Mutating an antibody Fv against diphthamide biosynthesis protein 3

The starting design is an antibody Fv whose heavy chain (HC) and light chain (LC) loops sit across strands and neighbouring loops of diphthamide biosynthesis protein 3. Every structure and binding outcome here is a computer prediction, not a measurement.

Target: MENIIDYDVYFDEEFISFYEEVRLSKFHFDKEKQIYKYLCPCGDFFQISLEELEEGENVAKCPSCSLIVLVITE

Starting design: VH: EVQLVESGGGLVKPGGSLRLSCAASGFSIEDHDMHWVRQAPGKGLEWVSSINQGAGTTYYADSVKGRFTISRDNSGNSLFLQMNSLRVEDTAVYYCARLYYEFDEDDEPIFSFNWGQGTLVTVSS VL: QSVLTQTPSASGTPGQRVTISCSGSRSLLGGDLVYWFQQFPGAAPQLLIYRASKRPSGVPARFSGSKSDTSASLAISGLRSEDEAHYYCAATDTITLQFVFGGGTKVTVL

The two are predicted to dock like this:
């Protein structure tokens, strides 16, 4: 059983696979930078800004590696 | 105060099954990444399995994949390890562990890694 | 299947500096999330270092950590008899998402 959502999308032989599906309430909000942060296995943080969320973005990306998470806003 | 208390260890024959439990207090188990780590007598630490917070994605060491199942009961605040098809090499003390982090006032992450005292599993004929 | 390799033992006299190495792939050690655990005989491990170089509250400053993309080091300065223990490095493999411990280093105080 997996609770992770694997969005394998075939696009020019590339796959998009999320490390984890994470509710926004589990992110830490950095008020100064207006970004949400969630720990990445590499030791950096998946990030998505408040502005990106307001524009409809639901993917938080790690600045140091290729892992991504799906952000659940409800 | 955070506490982790393992139980369910004991003597079992090869091919048998055993279910380990880890009772957690001082935090909600669904909010944290949880691990099983084992240590054979006189040997080093070996990671066994993890379950991520939230949706609960599970991961396994290659040595136990297909035989062991990690799970949790959020209402009972407990972590489990179902061990099937046990082998002599599974003999070890089994620890339950929690990884936790939080940000301090300077937005610096502070980590902790909490361990139980372990429960001994002996697989012998 | 990835491995963190540690030398099996290290020793020193009180007051000396002892360095323990941990080597592995970039998928294990390329990021900063590298842990060190200390384990005394008969006890559960305890977190000694996190994020390669940070000490939890209560860990003496004589313990320090550093890393490169394929290596991590733990140094114990001013070695004391109570530092005699096993030390384990650990990290998550960012490809397999498996957690990995090194084989451990026994530190002996002579």
């Amino acid at each position: 059983m997996e609770n992770i959502i694997d969005y394998d999308v075939y696009f020019d032989e590339e796959f998009i696979s999320f490390y984890e599906e994470v509710r926004l309430s589990k992110f830490h909000f950095d008020k100064e930078k207006q970004i949400y942060k969630y720990l990445c296995p590499c030791g950096d943080f998946f990030q998505i800004s408040l502005e990106e969320l307001e524009e409809g973005e639901n993917v938080a990306k790690c600045p140091s590696c290729s892992l991504i998470v799906l952000v659940i806003t409800e | 105060e955070v506490q982790l208390v393992e139980s369910g260890g004991g003597l079992v024959k090869p091919g048998g099954s055993l279910r380990l439990s880890c009772a957690a207090s001082g935090f909600s188990i669904e909010d944290h990444d949880m691990h099983w780590v084992r240590q054979a007598p006189g040997k080093g630490l070996e990671w066994v399995s993890s379950i991520n917070q939230g949706a609960g994605t599970t991961y396994y060491a290659d040595s136990v994949k297909g035989r062991f199942t990690i799970s949790r009961d959020n209402s009972g605040n407990s972590l489990f390890l179902q061990m099937n098809s046990l082998r002599v090499e599974d003999t070890a003390v089994y620890y339950c562990a929690r990884l936790y982090y939080e940000f301090d006032e300077d937005d610096e992450p502070i980590f902790s890694f909490n361990w139980g005292q372990g429960t001994l599993v002996t697989v012998s004929s | 299947q990835s491995v963190l390799t540690q030398t099996p033992s290290a020793s020193g006299t009180p007051g000396q500096r002892v360095t323990i190495s941990c080597s592995g792939s970039r998928s294990l050690l390329g990021g900063d999330l590298v842990y060190w655990f200390q384990q005394f005989p008969g006890a559960a491990p305890q977190l000694l270092i996190y994020r390669a170089s940070k000490r939890p509250s209560g860990v003496p400053a004589r313990f320090s950590g550093s890393k490169s993309d394929t290596s991590a080091s733990l140094a114990i300065s001013g070695l004391r008899s109570e530092d005699e223990a096993h030390y384990y490095c650990a990290a998550t493999d960012t490809i397999t998402l498996q957690f990995v411990f090194g084989g451990g280093t026994k530190v002996t105080v002579l």

Numbering runs sequentially along each chain. The third HC loop lies over target His28, Lys37, Leu39 and Phe45, while the second reaches Glu20 and Tyr38. The LC gathers around the target loop containing Pro41 and Cys42 and also touches Tyr19.

1. The first variant has phenylalanine in place of LC Leu97, which rests against target Tyr19. The verdict: probably a better binder. The ring keeps Tyr19 and adds target Pro41 and Leu67, so the larger hydrophobic surface likely outweighs losing the contacts of HC Gln53 with target Tyr38 (a hydrogen bond) and LC Thr92 with Pro41. This mutation carries forward.

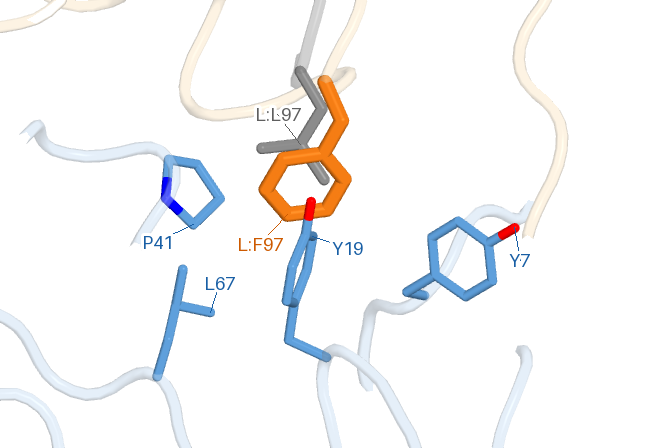
Phenylalanine (orange) in place of LC Leu97 (gray), with target Tyr7, Tyr19, Pro41 and Leu67 (blue). Each close-up shows one of several predicted models, with close polar atoms joined by dashes; the text goes by what most predictions agree on, which may be fewer bonds.

2. Next is asparagine in place of HC Thr57, which only grazes target Glu20. With it, the binder is predicted to hold the target about as firmly as the best design so far. The amide hydrogen-bonds to the backbone of target Tyr19, perhaps just repaying the cost of leaving water. Threonine stays.

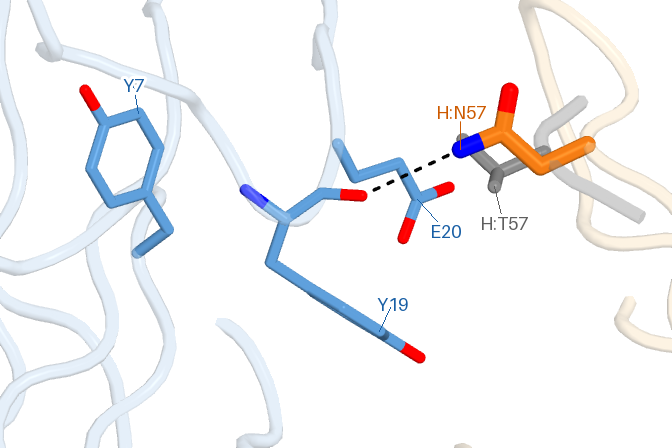
Asparagine in place of HC Thr57, with target Tyr7, Tyr19 and Glu20.

3. HC Asp107 forms a salt bridge with target Lys37 but also sits near the like-charged Asp30. Asparagine in its place has essentially no effect on predicted binding. The neutral side chain lies against Asp30, and giving up both an attraction and a repulsion plausibly evens out. Aspartate stays.

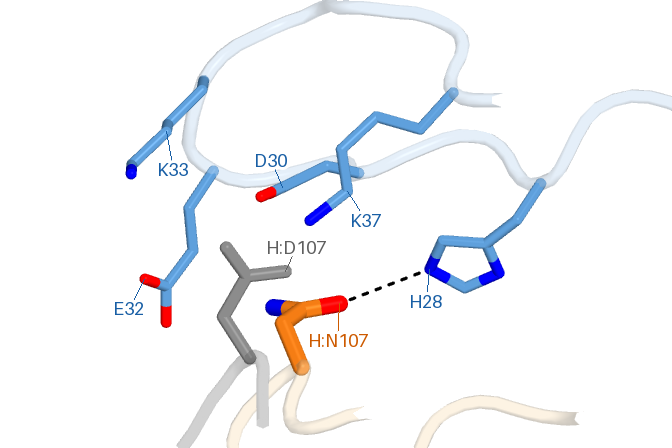
Asparagine in place of HC Asp107, with target His28, Asp30 and Lys37.

4. This variant puts proline in place of LC Arg51, which hydrogen-bonds to the backbone of target Gly43. It is probably a worse binder. Proline makes no lasting target contact, having neither arginine's reach nor its hydrogen-bond donors. HC Gln53 regains its bond to target Tyr38, apparently without compensating, so arginine is kept.

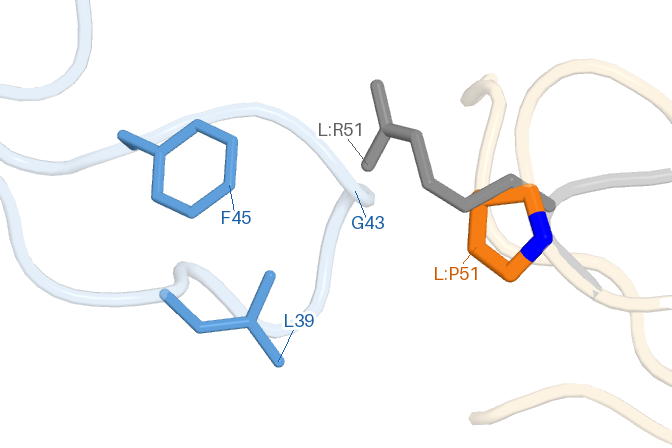
Proline in place of LC Arg51, with target Leu39, Gly43 and Phe45.

5. HC Pro109 sits against target Phe45. With phenylalanine in its place, the modelled binder holds the target far less firmly. The ring touches both Phe45 and Leu39, and the HC Gln53 bond returns. However, HC Tyr101 leaves Phe45, and hydrogen bonds from HC Asn52 to target Tyr19 and LC Arg51 to target Gly43 disappear. The bulk may crowd its neighbours, or the loop may need proline's rigidity. Proline stays.

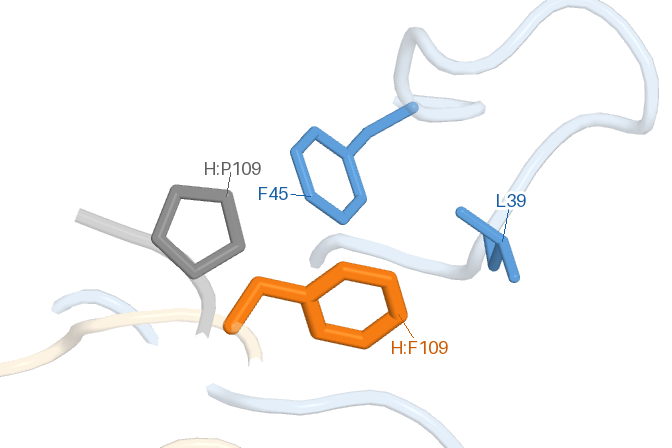
Phenylalanine in place of HC Pro109, with target Leu39 and Phe45.

6. HC Asp33 has no consistent contact with the target. Phenylalanine in its place improves predicted binding. The ring settles onto target Leu39, Cys40 and Pro41, and the pose shifts: HC Gln53 bonds to target Tyr38, HC Ala55 meets Glu20 and HC Thr57 meets Tyr19. The shift costs HC Asp31 its salt bridge with target Lys26, along with hydrogen bonds from HC Tyr101 and LC Asp32 to the target backbone. Covering a hydrophobic patch seems to be worth more, and this becomes the best design so far.

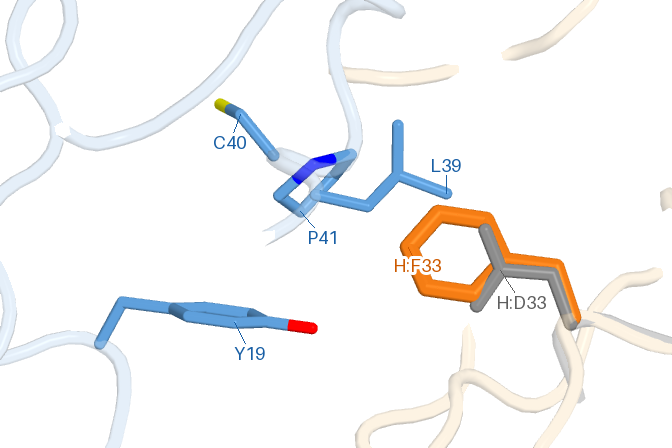
Phenylalanine in place of HC Asp33, with target Tyr19, Leu39, Cys40 and Pro41 and the old binder laid onto the new pose.

7. Now comes arginine in place of HC Ala55, which nestles against target Glu20 with a backbone hydrogen bond. The result is probably a worse binder. Arginine forms a salt bridge with target Glu21 instead, while LC Thr94 comes off target Cys65. A flexible surface salt bridge may be a poor trade for the close fit at Glu20. Alanine stays.

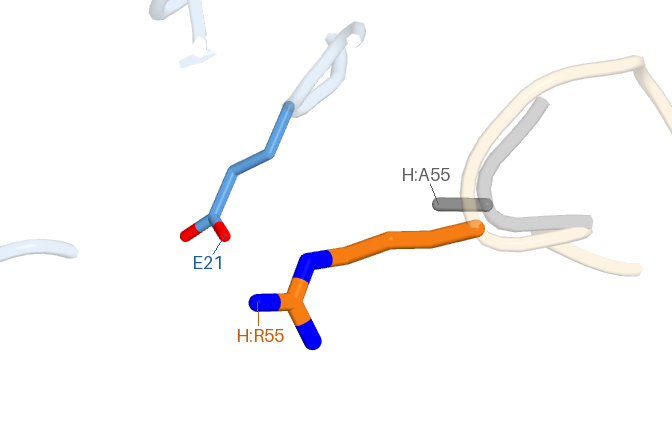
Arginine in place of HC Ala55, with target Glu21 and the old binder laid onto the new pose.

8. LC Phe97 now covers target Pro41, Cys42, Cys65 and Leu67. With lysine in its place, the binder is expected to hold the target far less firmly. Lysine touches only target Tyr19, and the pose shifts, moving HC Phe33 from Leu39, Cys40 and Pro41 to Tyr38. HC Asp31 and HC Asn52 gain polar contacts with target Lys26 and Glu20, but a charge seems ill suited to the nonpolar patch the ring occupied. Phenylalanine is kept.

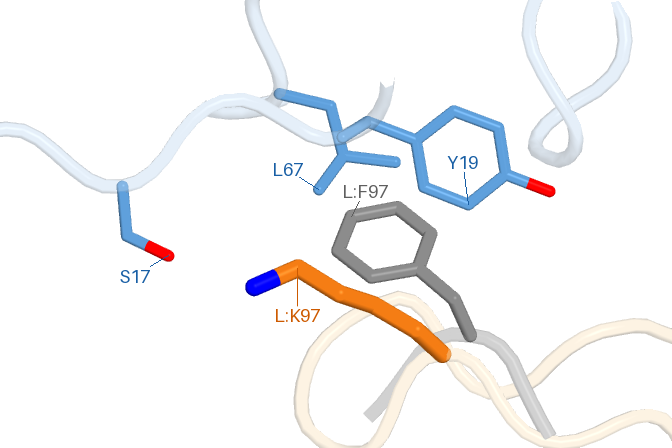
Lysine in place of LC Phe97, with target Ser17, Tyr19 and Leu67 and the old binder laid onto the new pose.

9. In the current pose, HC Asp107 hydrogen-bonds to target His28 and presses against Asp30. Methionine in its place weakens predicted binding. It still lies on Asp30, and HC Tyr101 picks up His28. Removing the charge repulsion may not cover the lost hydrogen bond in this setting. The variant is dropped.

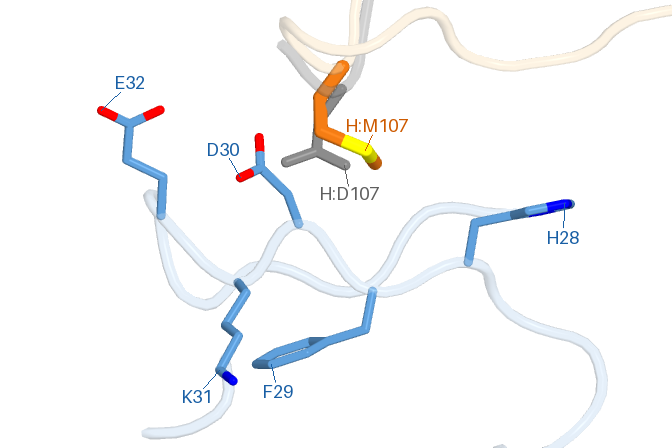
Methionine in place of HC Asp107, with target His28, Phe29 and Asp30.

10. Here we have lysine in place of LC Leu33, which lies along target Cys42, Gly43 and Asp44. It is probably a neutral change. Lysine covers the same residues, presumably with its hydrocarbon stem, and forms no salt bridge with Asp44. LC Thr94 loses target Cys65. Leucine stays.

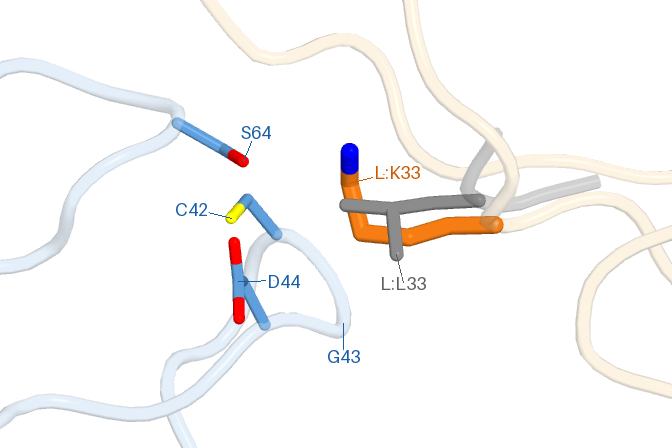
Lysine in place of LC Leu33, with target Cys42, Gly43, Asp44 and Ser64.

11. Back at LC Phe97, on target Pro41, Cys42, Cys65 and Leu67, the mutation is to asparagine. With it, the binder is predicted to hold the target less firmly. Asparagine reaches only Pro41, although HC Tyr59 gains target Tyr19 and Pro41. Taken with leucine and lysine, this suggests the site rewards a broad hydrophobic face. Phenylalanine remains.

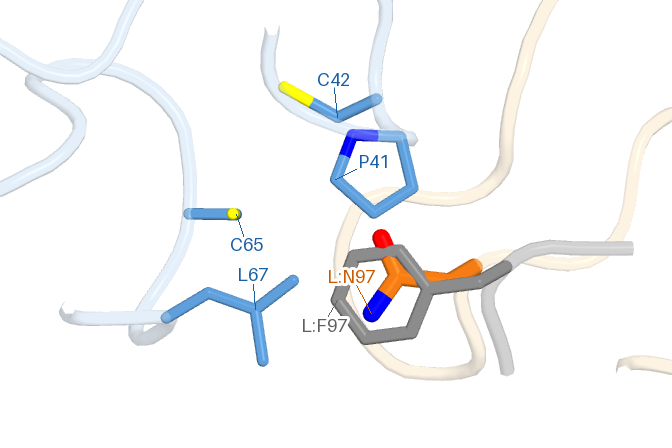
Asparagine in place of LC Phe97, with target Pro41, Cys42, Cys65 and Leu67.

12. HC Thr57 now rests on target Tyr19. Glutamate in its place weakens computed binding. The Fv adopts a different pose, where glutamate forms salt bridges with target Lys33 and Lys37 and a hydrogen bond with Gln47, but also nears Asp30. These contacts belong to another arrangement, so they say little about the original site, which may tolerate a charge less well than it did neutral asparagine. Threonine stays.

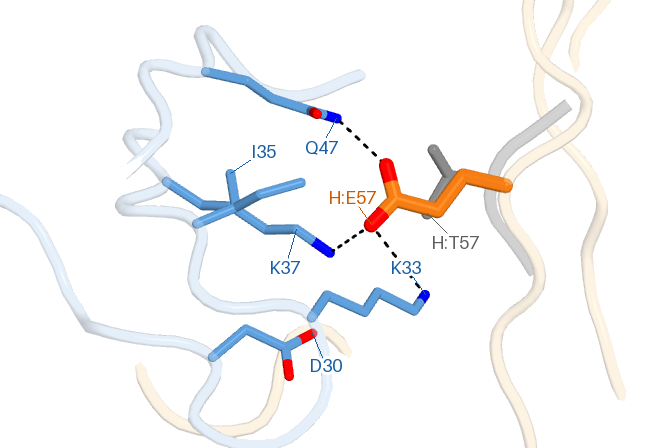
Glutamate in place of HC Thr57, with target Asp30, Lys33, Lys37 and Gln47 and the old binder laid onto the new pose.

13. This variant combines methionine in place of HC Asn52, methionine in place of HC Asp107 and alanine in place of LC Pro56. Asn52 hydrogen-bonds to target Tyr19, Asp107 contacts target His28 and Asp30, and Pro56 has no regular target contact. Together they give what is probably a better binder. HC Met52 lies on target Pro41, HC Met107 lies on Asp30, and LC Ala56 stays clear. HC Tyr59 also gains Pro41, HC Tyr101 gains His28, and LC Arg51 forms a salt bridge with target Asp44. Fuller burial of Pro41 is a plausible explanation, but no single mutation can be credited, and Met107 alone was unfavorable. All three carry forward.

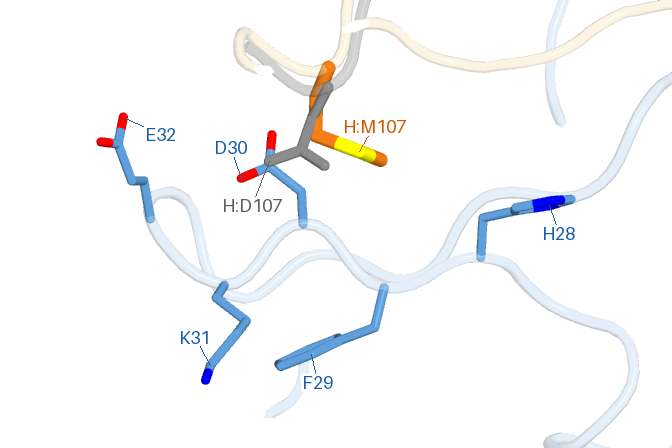
Methionine in place of HC Asp107, with target His28, Phe29 and Asp30.

14. HC Tyr59 leans on target Pro41. With histidine in its place, the modelled binder holds the target less firmly. Histidine merely brushes target Tyr19, and the salt bridge between LC Arg51 and target Asp44 is lost. The smaller, more polar ring likely makes a poorer cover for Pro41. Tyrosine stays.

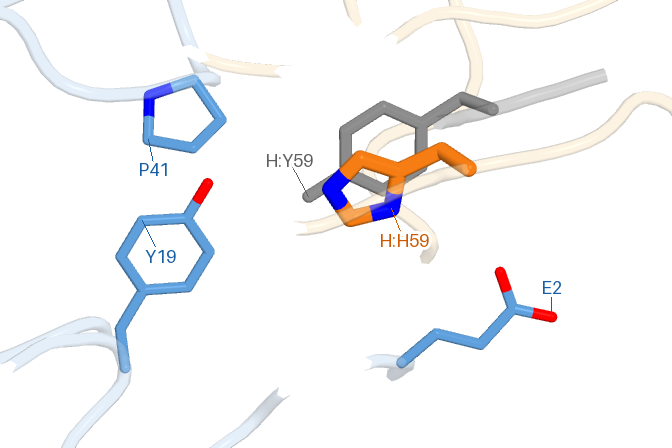
Histidine in place of HC Tyr59, with target Glu2, Tyr19 and Pro41.

15. HC Gln53 both touches and hydrogen-bonds to target Tyr38. Leucine in its place weakens predicted binding. Leucine keeps the contact but cannot make the bond, which is the likely cost even though HC Met107 gains target His28. Glutamine is retained.

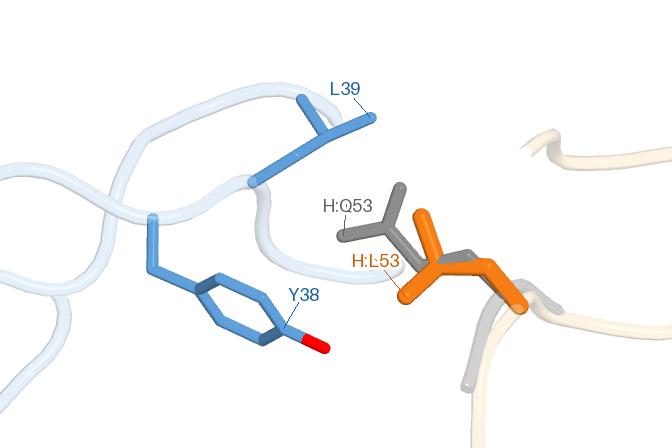
Leucine in place of HC Gln53, with target Tyr38 and Leu39.

16. This variant has glycine in place of HC Leu99, tyrosine in place of HC Phe111 and isoleucine in place of LC Leu33. Leu99 just reaches target Leu39, Phe111 sits on Leu39 and Phe45, and Leu33 spans target Cys42, Gly43 and Asp44. The combination is probably a much worse binder. HC Gly99 and HC Tyr111 make no persistent contact, LC Ile33 keeps only Gly43, and HC Tyr101 leaves target His28. The thinner packing likely explains the drop, though the blame cannot be divided. None is kept.

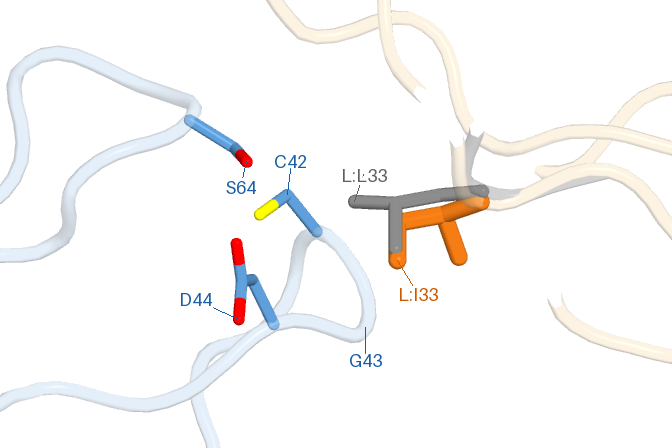
Isoleucine in place of LC Leu33, with target Cys42, Gly43, Asp44 and Ser64.

The best design overall is variant 13, carrying HC Phe33, Met52 and Met107 with LC Ala56 and Phe97. It is predicted to bind far better than the start, and its interface is modelled with confidence.

Final design: VH: EVQLVESGGGLVKPGGSLRLSCAASGFSIEDHFMHWVRQAPGKGLEWVSSIMQGAGTTYYADSVKGRFTISRDNSGNSLFLQMNSLRVEDTAVYYCARLYYEFDEDMEPIFSFNWGQGTLVTVSS VL: QSVLTQTPSASGTPGQRVTISCSGSRSLLGGDLVYWFQQFPGAAPQLLIYRASKRASGVPARFSGSKSDTSASLAISGLRSEDEAHYYCAATDTITFQFVFGGGTKVTVL

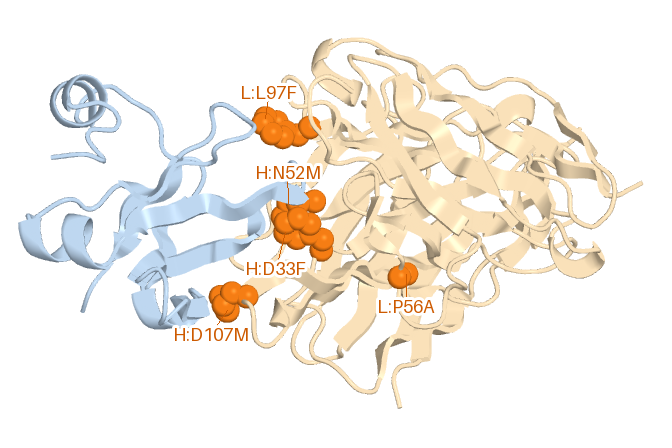
The final complex, with the target pale blue, the binder pale orange and side chains that differ from the start as orange spheres.

The predictions favor a binder that covers the target's hydrophobic surface around Pro41. That means aromatic rings at LC 97 (over target Pro41, Cys42, Cys65 and Leu67), HC 33 (over Leu39, Cys40 and Pro41) and HC 59 (over Pro41), with HC Met52 a plausible helper. Target Leu39 and Phe45 form a second patch, served by HC Tyr101, Phe103, Pro109 and Phe111, where the existing fit looks worth preserving.

Around these patches, the models prefer HC Gln53 bonding to target Tyr38, LC Arg51 reaching Asp44, and a small residue at HC 55 beside Glu20. LC 33 accepts leucine or lysine, while the preference at HC 107 seems to depend on context. The predictions argue against polar side chains at LC 97, a bulky ring at HC 109, and arginine at HC 55 or glutamate at HC 57, whose new salt bridges come at the expense of the existing fit.